The binder covers a surface of loops, neighboring strands and a little helix on a DUF2846 domain-containing protein from Gammaproteobacteria, where hydrophobic side chains lie among charged ones. All structures here are computer models, and the binding outcomes are predicted from them rather than measured.

Target sequence: MRKILPIIMLAVLSGCASIPKDAPPYRPAPIANDNSGTLYIYRVGAYPILRTPSILVDSNKIIDPPEKAYTWIYLSPGNHNVTVDWAWDAGWPDLSFEIPIEAGKEHFLKITGSFENLGLKYRAGSEALYMEKSIAEKELKECCRYI

Starting antibody Fv: VH: EVQLQESGPSLVKPSQTLSLTCSVTGDSISKGLWSWIRKFPGNKLEYMGYIHYSDFTYYHPSLKSRISITRDTSKNQYYLQLNSVTTEDTATYYCARGGLDYWGQGTSVTVSS VL: DIVLTQSPATLSVTPGDSVSLSCRASQSIFQFLHWYQQKSHESPRLLIKYATQLVSGIPSRFSGSGSGTDFTLSINSVETEDFGMYFCQQDADLSVTFGGGTKLEIK

Co-folded model of the target and the binder:
Amino acid sequence: MRKILPIIMLAVLSGCASIPKDAPPYRPAPIANDNSGTLYIYRVGAYPILRTPSILVDSNKIIDPPEKAYTWIYLSPGNHNVTVDWAWDAGWPDLSFEIPIEAGKEHFLKITGSFENLGLKYRAGSEALYMEKSIAEKELKECCRYI
Amino acid sequence: EVQLQESGPSLVKPSQTLSLTCSVTGDSISKGLWSWIRKFPGNKLEYMGYIHYSDFTYYHPSLKSRISITRDTSKNQYYLQLNSVTTEDTATYYCARGGLDYWGQGTSVTVSS
Amino acid sequence: DIVLTQSPATLSVTPGDSVSLSCRASQSIFQFLHWYQQKSHESPRLLIKYATQLVSGIPSRFSGSGSGTDFTLSINSVETEDFGMYFCQQDADLSVTFGGGTKLEIK
Repeated sequence: MRKILPIIMLAVLSGCASIPKDAPPYRPAPIANDNSGTLYIYRVGAYPILRTPSILVDSNKIIDPPEKAYTWIYLSPGNHNVTVDWAWDAGWPDLSFEIPIEAGKEHFLKITGSFENLGLKYRAGSEALYMEKSIAEKELKECCRYI
Repeated sequence: EVQLQESGPSLVKPSQTLSLTCSVTGDSISKGLWSWIRKFPGNKLEYMGYIHYSDFTYYHPSLKSRISITRDTSKNQYYLQLNSVTTEDTATYYCARGGLDYWGQGTSVTVSS
Repeated sequence: DIVLTQSPATLSVTPGDSVSLSCRASQSIFQFLHWYQQKSHESPRLLIKYATQLVSGIPSRFSGSGSGTDFTLSINSVETEDFGMYFCQQDADLSVTFGGGTKLEIK
């Protein structure tokens, strides 16, 4: 099925009409047809703005989100490993952690900035936050466009 | 090894659309961010916006109503379109990779009648 | 928008002098300040990234310091090839702004 689409869509890029020039605002993901949970991933205030981290789930790259972008995926219930992989010259280390996915539930992961007090100065860092739905949806409606 | 080269007209009339091409070699526009910047007379630099490999775009708010950045991965090129230009859009236009670590040579564009 | 203010606007020196160029941000940009050189008829060239990191291939007489709002580009013993414009740039904010530049010229 998936491999047939590229042939039928010889100009897979002809589907550019399905990726709008201005990415659409936040909209909840469609309800999964099976027992999957939904993971939303969004980026707000993760410096530097002109770089994108790679977000991997179970070692599979999902997205390289630009600032104020979000996406979502369906995942099987259970624990999944998440890696936030920044380019080495972005000034902070990668993040790696596990996230539990519950059947039929929504899960929200925010990629954002943090900062560290070094006495006479502060240095920015990166963090990933598991967000409560009501807070995440409020932020997503204000910040973010779908990719 | 990464090289960017701007191309397009050097003279555009007011109210017309400015269209520029950035040709990229030594790297692929199917990944990362790809930017447009301009330098006005008097050496003022303005960041105009970028296109992400997913076609997600960011435009500086002052240009949002007039600017469009698009790409063609088969040619490894991306494009700037600036509508309804005025003499205030006279500048040298640069394309640049993501973190602005590689810049094109720049192309001078004059807007005059 | 975050305003970057560079000073002085022009700096006239003799080759061999050591100089410092200032960039001040209107709010904290942490370490996300980058320095560029642009000589006549050339494109901008990245010198320093993240306030202090010398880019590979840039002469060691260039250095950067600062964080937060106050940043400095230093050139130890200016060479004739160093004359030109110097810009600071920040990407701690989507507006992505540049300073007004400092012209380094021969006295």

Numbering runs sequentially along each chain. Binder residues are marked VH or VL, and unmarked residues belong to the target. Each variant is compared with the parent, the best design so far.

What happens when VH tyrosine 50 to valine is paired with VL glutamine 89 to isoleucine?

Prediction: The pair is computed to be strongly unfavorable, with no reliable binding pose. In the parent, VH Tyr50 in CDR-H2 lies against Leu50 and Pro66, while VL Gln89 only grazes Leu50. Valine may be too short to replace the ring, but either edit could be responsible.

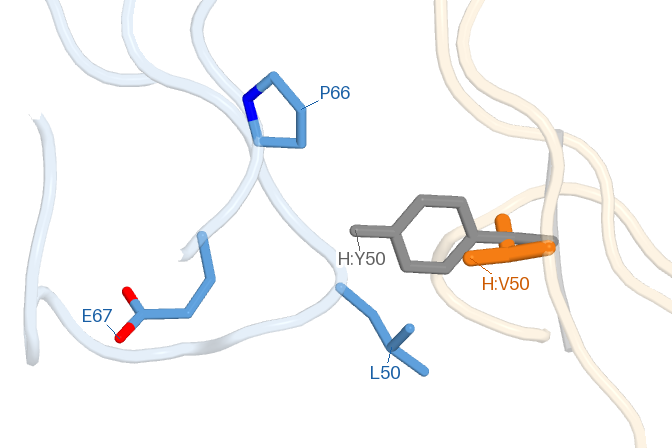
VH tyrosine 50 to valine near Leu50, Pro66 and Glu67, with the old side chain gray, the new one orange and target residues blue. Here and below, any dashes link polar atoms that lie close in one sampled model; the discussion ignores those that don't recur across predictions.

How does VL lysine 49 to arginine fare alongside VL aspartate 91 to tryptophan?

Prediction: This variant is computed to be strongly unfavorable and cannot be placed confidently. The parent's framework VL Lys49 forms a salt bridge with Asp89. Its VL Asp91, in CDR-L3, nestles against Pro48 and Leu50 and shares a backbone hydrogen bond with Ile49. Arginine keeps the charge, so crowding by tryptophan is the likelier, though unisolated, cause.

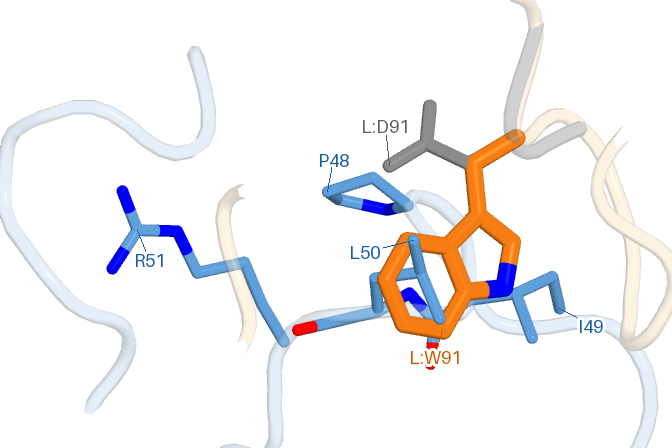
VL aspartate 91 to tryptophan on the parent's pose, with Pro48, Ile49, Leu50 and Arg51.

What does VH leucine 100 to proline do in CDR-H3?

Prediction: The edit is computed to be unfavorable. Leucine rests on Leu50, whereas proline makes no consistent target contact. The VL Lys49 salt bridge also disappears, and small packing gains elsewhere apparently do not compensate.

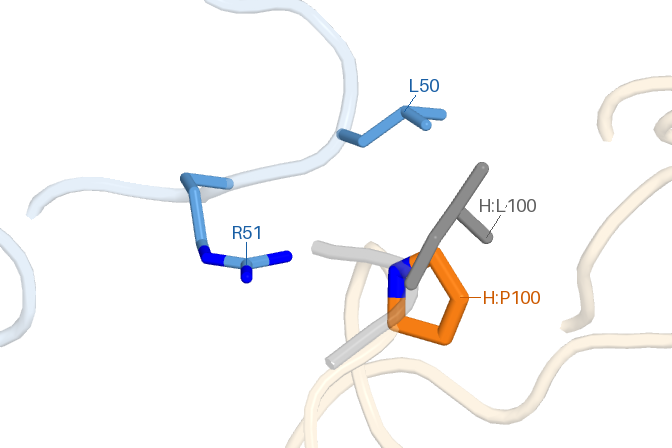
VH leucine 100 to proline, with Leu50 and Arg51.

What follows from VH threonine 57 to serine with VL aspartate 93 to glutamate?

Prediction: Together they are computed to be unfavorable. VH Thr57 hydrogen-bonds through its backbone to Arg145, while serine bonds to the Lys21 backbone instead. Either acid at VL 93 only brushes Ile49. The exchanged bond may explain the loss, but the edits are not tested separately.

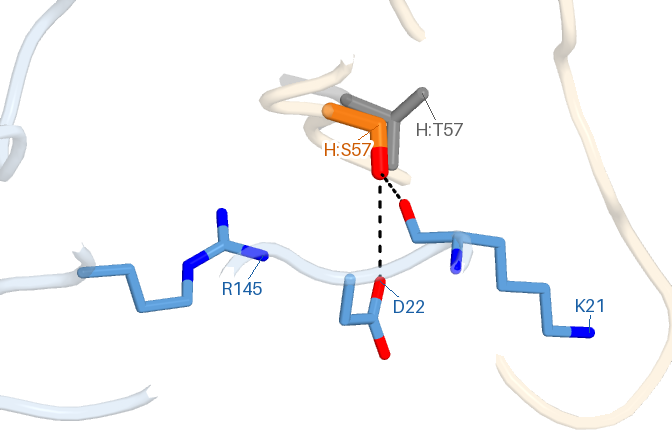
VH threonine 57 to serine, with Lys21, Asp22 and Arg145.

What about VL aspartate 93 to methionine?

Prediction: The effect is computed to be neutral, so the parent stays. Methionine reaches Tyr47, and VL Tyr50 gains a hydrogen bond to Arg51. However, VL Ala92 leaves Tyr47, and other packing on Ala23 and Ile49 is lost, suggesting an even trade.

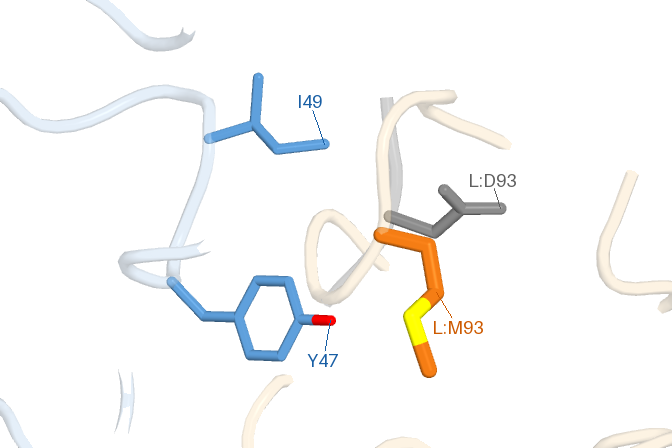
VL aspartate 93 to methionine, with Tyr47 and Ile49.

What is the effect of VH tyrosine 50 to asparagine?

Prediction: This single edit is computed to be strongly unfavorable, leaving no dependable pose. A short polar amide probably cannot cover Leu50 and Pro66 as the aromatic ring does.

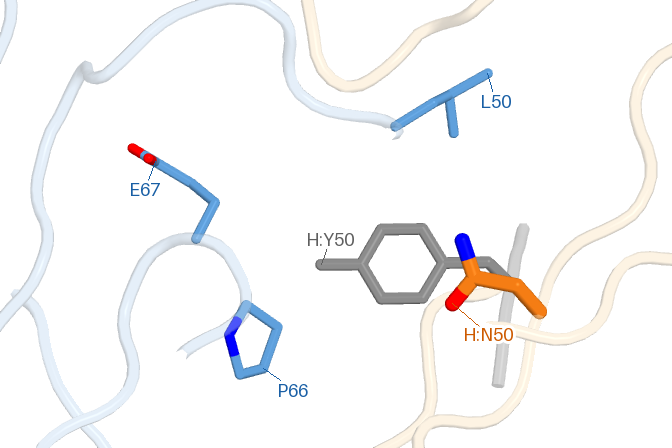
VH tyrosine 50 to asparagine, with Leu50, Pro66 and Glu67.

How does VL phenylalanine 30 to leucine combine with VL aspartate 91 to lysine?

Prediction: The combination is computed to be strongly unfavorable, and its pose is uncertain. The parent's VL Phe30, in CDR-L1, touches Tyr47, Phe115 and Ala124. Leucine offers less surface, while lysine puts a longer, oppositely charged side chain beside Pro48 and Leu50. Either could contribute.

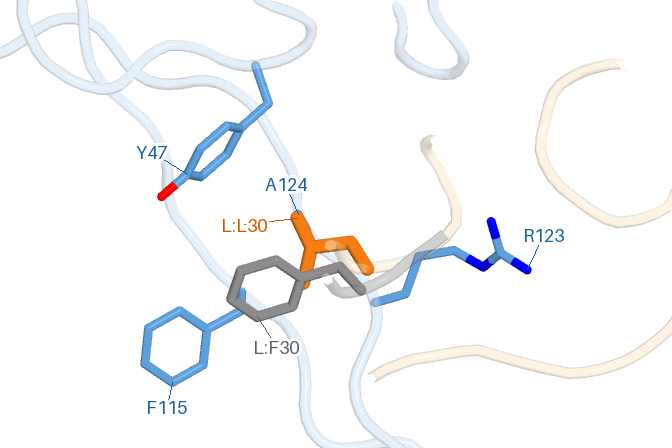
VL phenylalanine 30 to leucine on the parent's pose, with Tyr47, Phe115, Arg123 and Ala124.

What comes of VH tyrosine 53 to asparagine?

Prediction: The swap is computed to be neutral and is not kept. Tyrosine packs against Asp64 and hydrogen-bonds to both its side chain and backbone. Asparagine retains the side-chain bond while VH His52 takes up packing on Asp64, so a smaller donor seems sufficient.

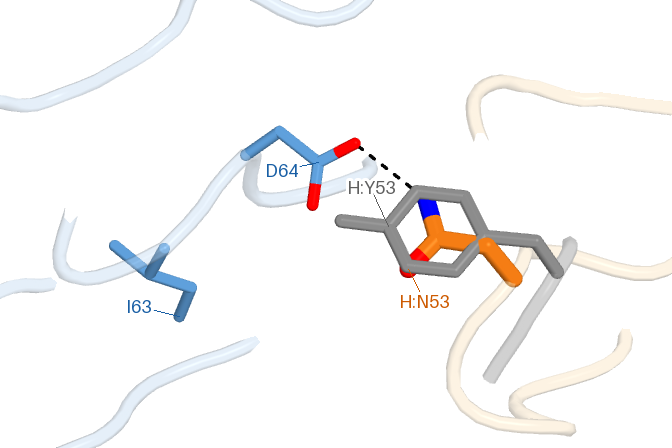
VH tyrosine 53 to asparagine, with Ile63 and Asp64.

What happens with VH tyrosine 53 to histidine plus VL phenylalanine 32 to tyrosine?

Prediction: This pair is computed to be favorable, and the variant becomes the parent. Histidine gives up the bond to the Asp64 backbone but still packs against and bonds to its side chain, and VH His52 adds a bond there. VL Tyr32 preserves the ring's contacts with Tyr47, Pro48, Trp92 and Ala124 while adding a hydroxyl. Neither edit can be credited alone.

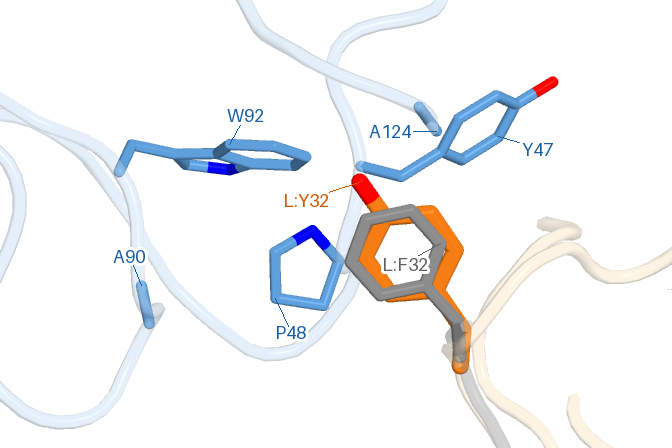
VL phenylalanine 32 to tyrosine, with Tyr47, Pro48, Ala90, Trp92 and Ala124.

How does VL leucine 94 to tyrosine compare?

Prediction: It is computed to be neutral, and leucine stays. Tyrosine holds Glu67 and Lys68 but lets go of Ile49, which VL Val96 picks up. A close approach between the like charges of VH Asp101 and Asp89 also disappears, without evident benefit.

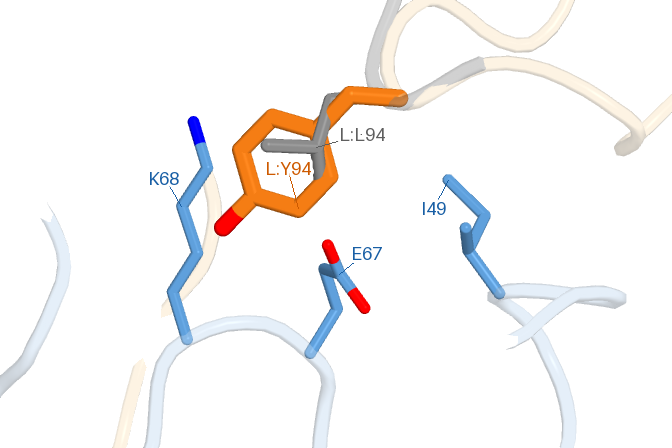
VL leucine 94 to tyrosine, with Ile49, Glu67 and Lys68.

What does VH glycine 99 to glutamate change?

Prediction: The edit is computed to be favorable and joins the parent. Glycine in CDR-H3 scarcely reaches Leu50 and Arg51, whereas glutamate lies against Arg51. Their opposite charges plausibly help, though no salt bridge is modeled. VL Tyr50 also bonds to Arg51 and VH Asp101 is no longer close to Asp89, but each of those shifts has already appeared in a neutral variant.

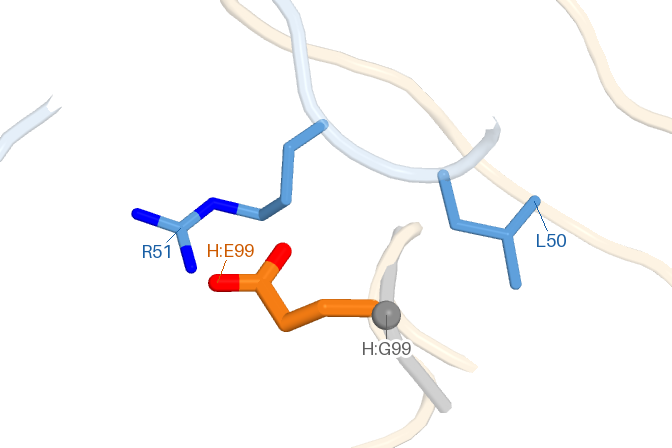
VH glycine 99 to glutamate, with Leu50 and Arg51.

What is the result of VH serine 54 to proline?

Prediction: Proline is computed to be unfavorable. It touches Ile147 as serine does, and its neighbors gain packing on Asp64, Lys21 and Ala23. The contacts do not explain the loss, which might reflect backbone strain in CDR-H2.

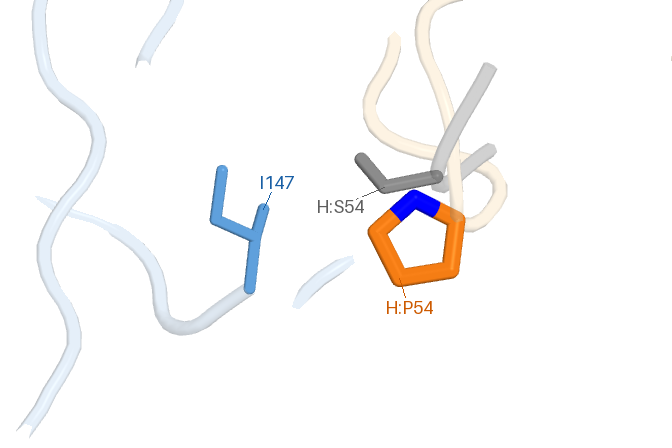
VH serine 54 to proline, with Ile147.

How does VH tyrosine 50 to serine fare?

Prediction: The variant is computed to be strongly unfavorable. Serine loses Pro66 and hardly reaches Leu50, although VH Tyr58 gains contact with Ile49. Every smaller replacement tried here fares badly, suggesting that the ring fills an important space.

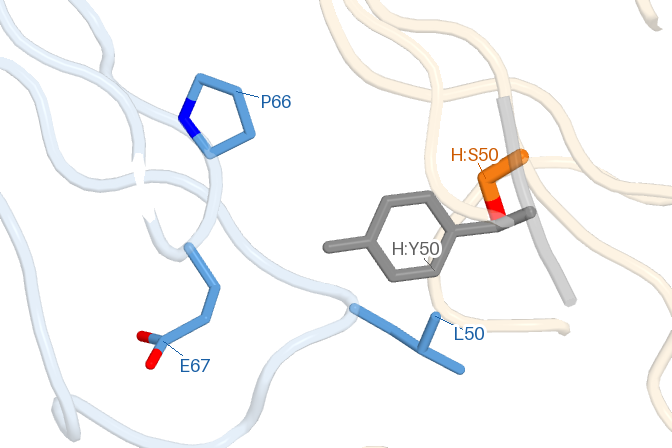
VH tyrosine 50 to serine, with Leu50, Pro66 and Glu67.

What follows from VL phenylalanine 30 to valine with VL tyrosine 32 to glutamate?

Prediction: These edits are computed to be unfavorable together. Valine keeps Phe115 and Ala124 and adds Tyr122 and Arg123. In the current parent, VL Tyr32 also hydrogen-bonds to the Tyr47 backbone. Glutamate loses Tyr47 and only skims Pro48, Trp92 and Ala124, while VL Gln31 loses its bond to the Ala124 backbone. This suggests, without proving, that the missing tyrosine matters more.

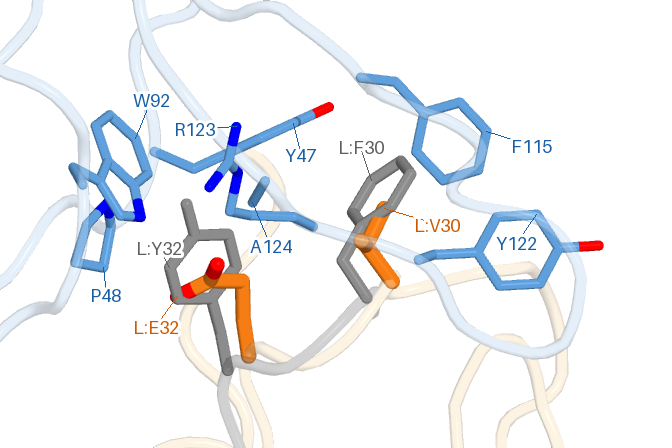
VL tyrosine 32 to glutamate and VL phenylalanine 30 to valine, with Tyr47, Pro48, Trp92, Phe115, Tyr122, Arg123 and Ala124.

What about VH serine 54 to glycine?

Prediction: Glycine is computed to be unfavorable. Contact with Ile147 fades, and VH His52 and VH His53 loosen their hold on Asp64. Taken with proline, this suggests that serine supports a loop shape that neither extra flexibility nor rigidity preserves.

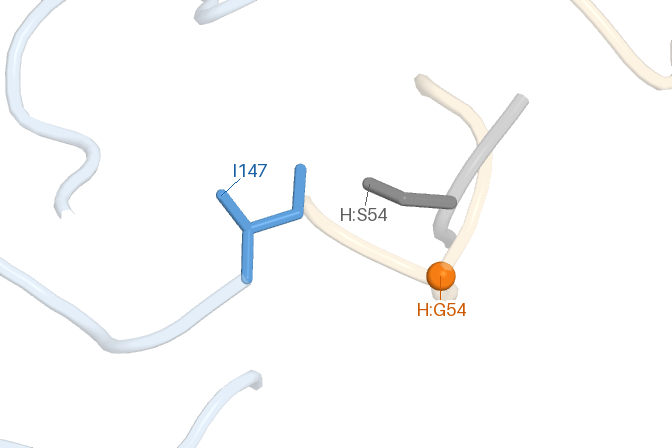
VH serine 54 to glycine, with Ile147.

What does VL tyrosine 32 to arginine do?

Prediction: The edit is computed to be strongly unfavorable, with no trustworthy pose. Like glutamate, a flexible charged side chain probably suits the largely nonpolar patch of Tyr47, Pro48, Trp92 and Ala124 less well than a flat ring.

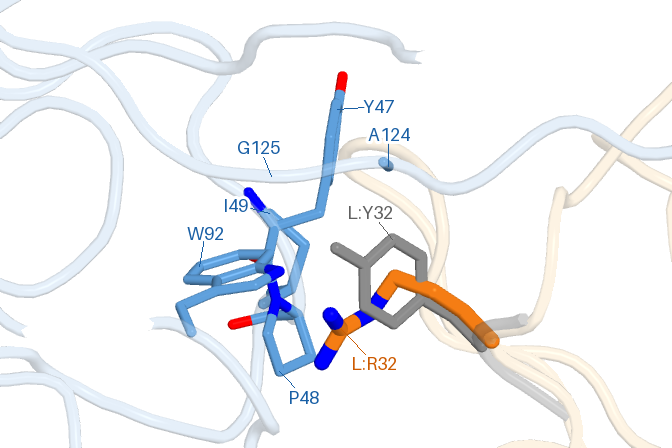
VL tyrosine 32 to arginine on the parent's pose, with Tyr47, Pro48, Ile49, Trp92, Ala124 and Gly125.

The best design carries VH tyrosine 53 to histidine, VH glycine 99 to glutamate and VL phenylalanine 32 to tyrosine. It is computed to be favorable relative to the start, with a confidently modeled interface.

Final sequence: VH: EVQLQESGPSLVKPSQTLSLTCSVTGDSISKGLWSWIRKFPGNKLEYMGYIHHSDFTYYHPSLKSRISITRDTSKNQYYLQLNSVTTEDTATYYCARGELDYWGQGTSVTVSS VL: DIVLTQSPATLSVTPGDSVSLSCRASQSIFQYLHWYQQKSHESPRLLIKYATQLVSGIPSRFSGSGSGTDFTLSINSVETEDFGMYFCQQDADLSVTFGGGTKLEIK

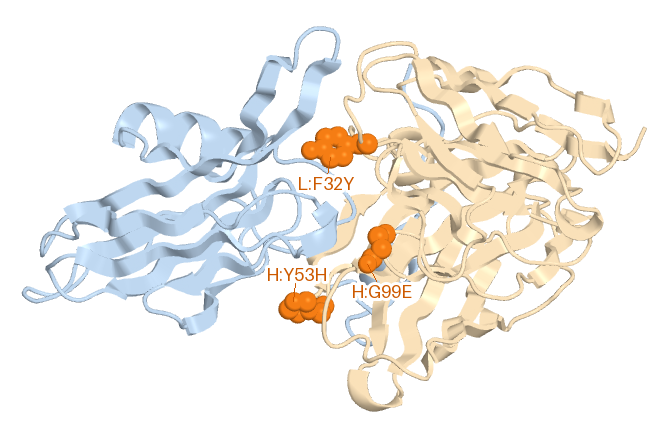
The whole final complex, with the target pale blue, the binder pale orange and side chains that differ from the start as orange spheres.

For this target, the predictions favor close packing around the loop from Tyr47 to Arg51: an aromatic ring at VH 50 over Leu50 and Pro66, leucine at VH 100 against Leu50, and a ring at VL 32 between Tyr47 and Trp92. Around that core, they favor glutamate at VH 99 beside Arg51, a hydrogen-bond donor at VH 53 for Asp64, and serine at VH 54 near Ile147. VL Asp91, VL Lys49 and VH Thr57 look worth retaining, although each is only replaced in paired edits. VL 93 and VL 94 allow some variation. The predictions argue against shrinking VH 50, placing charge at VL 32, introducing proline at VH 54 or VH 100 and, less certainly, enlarging VL 91.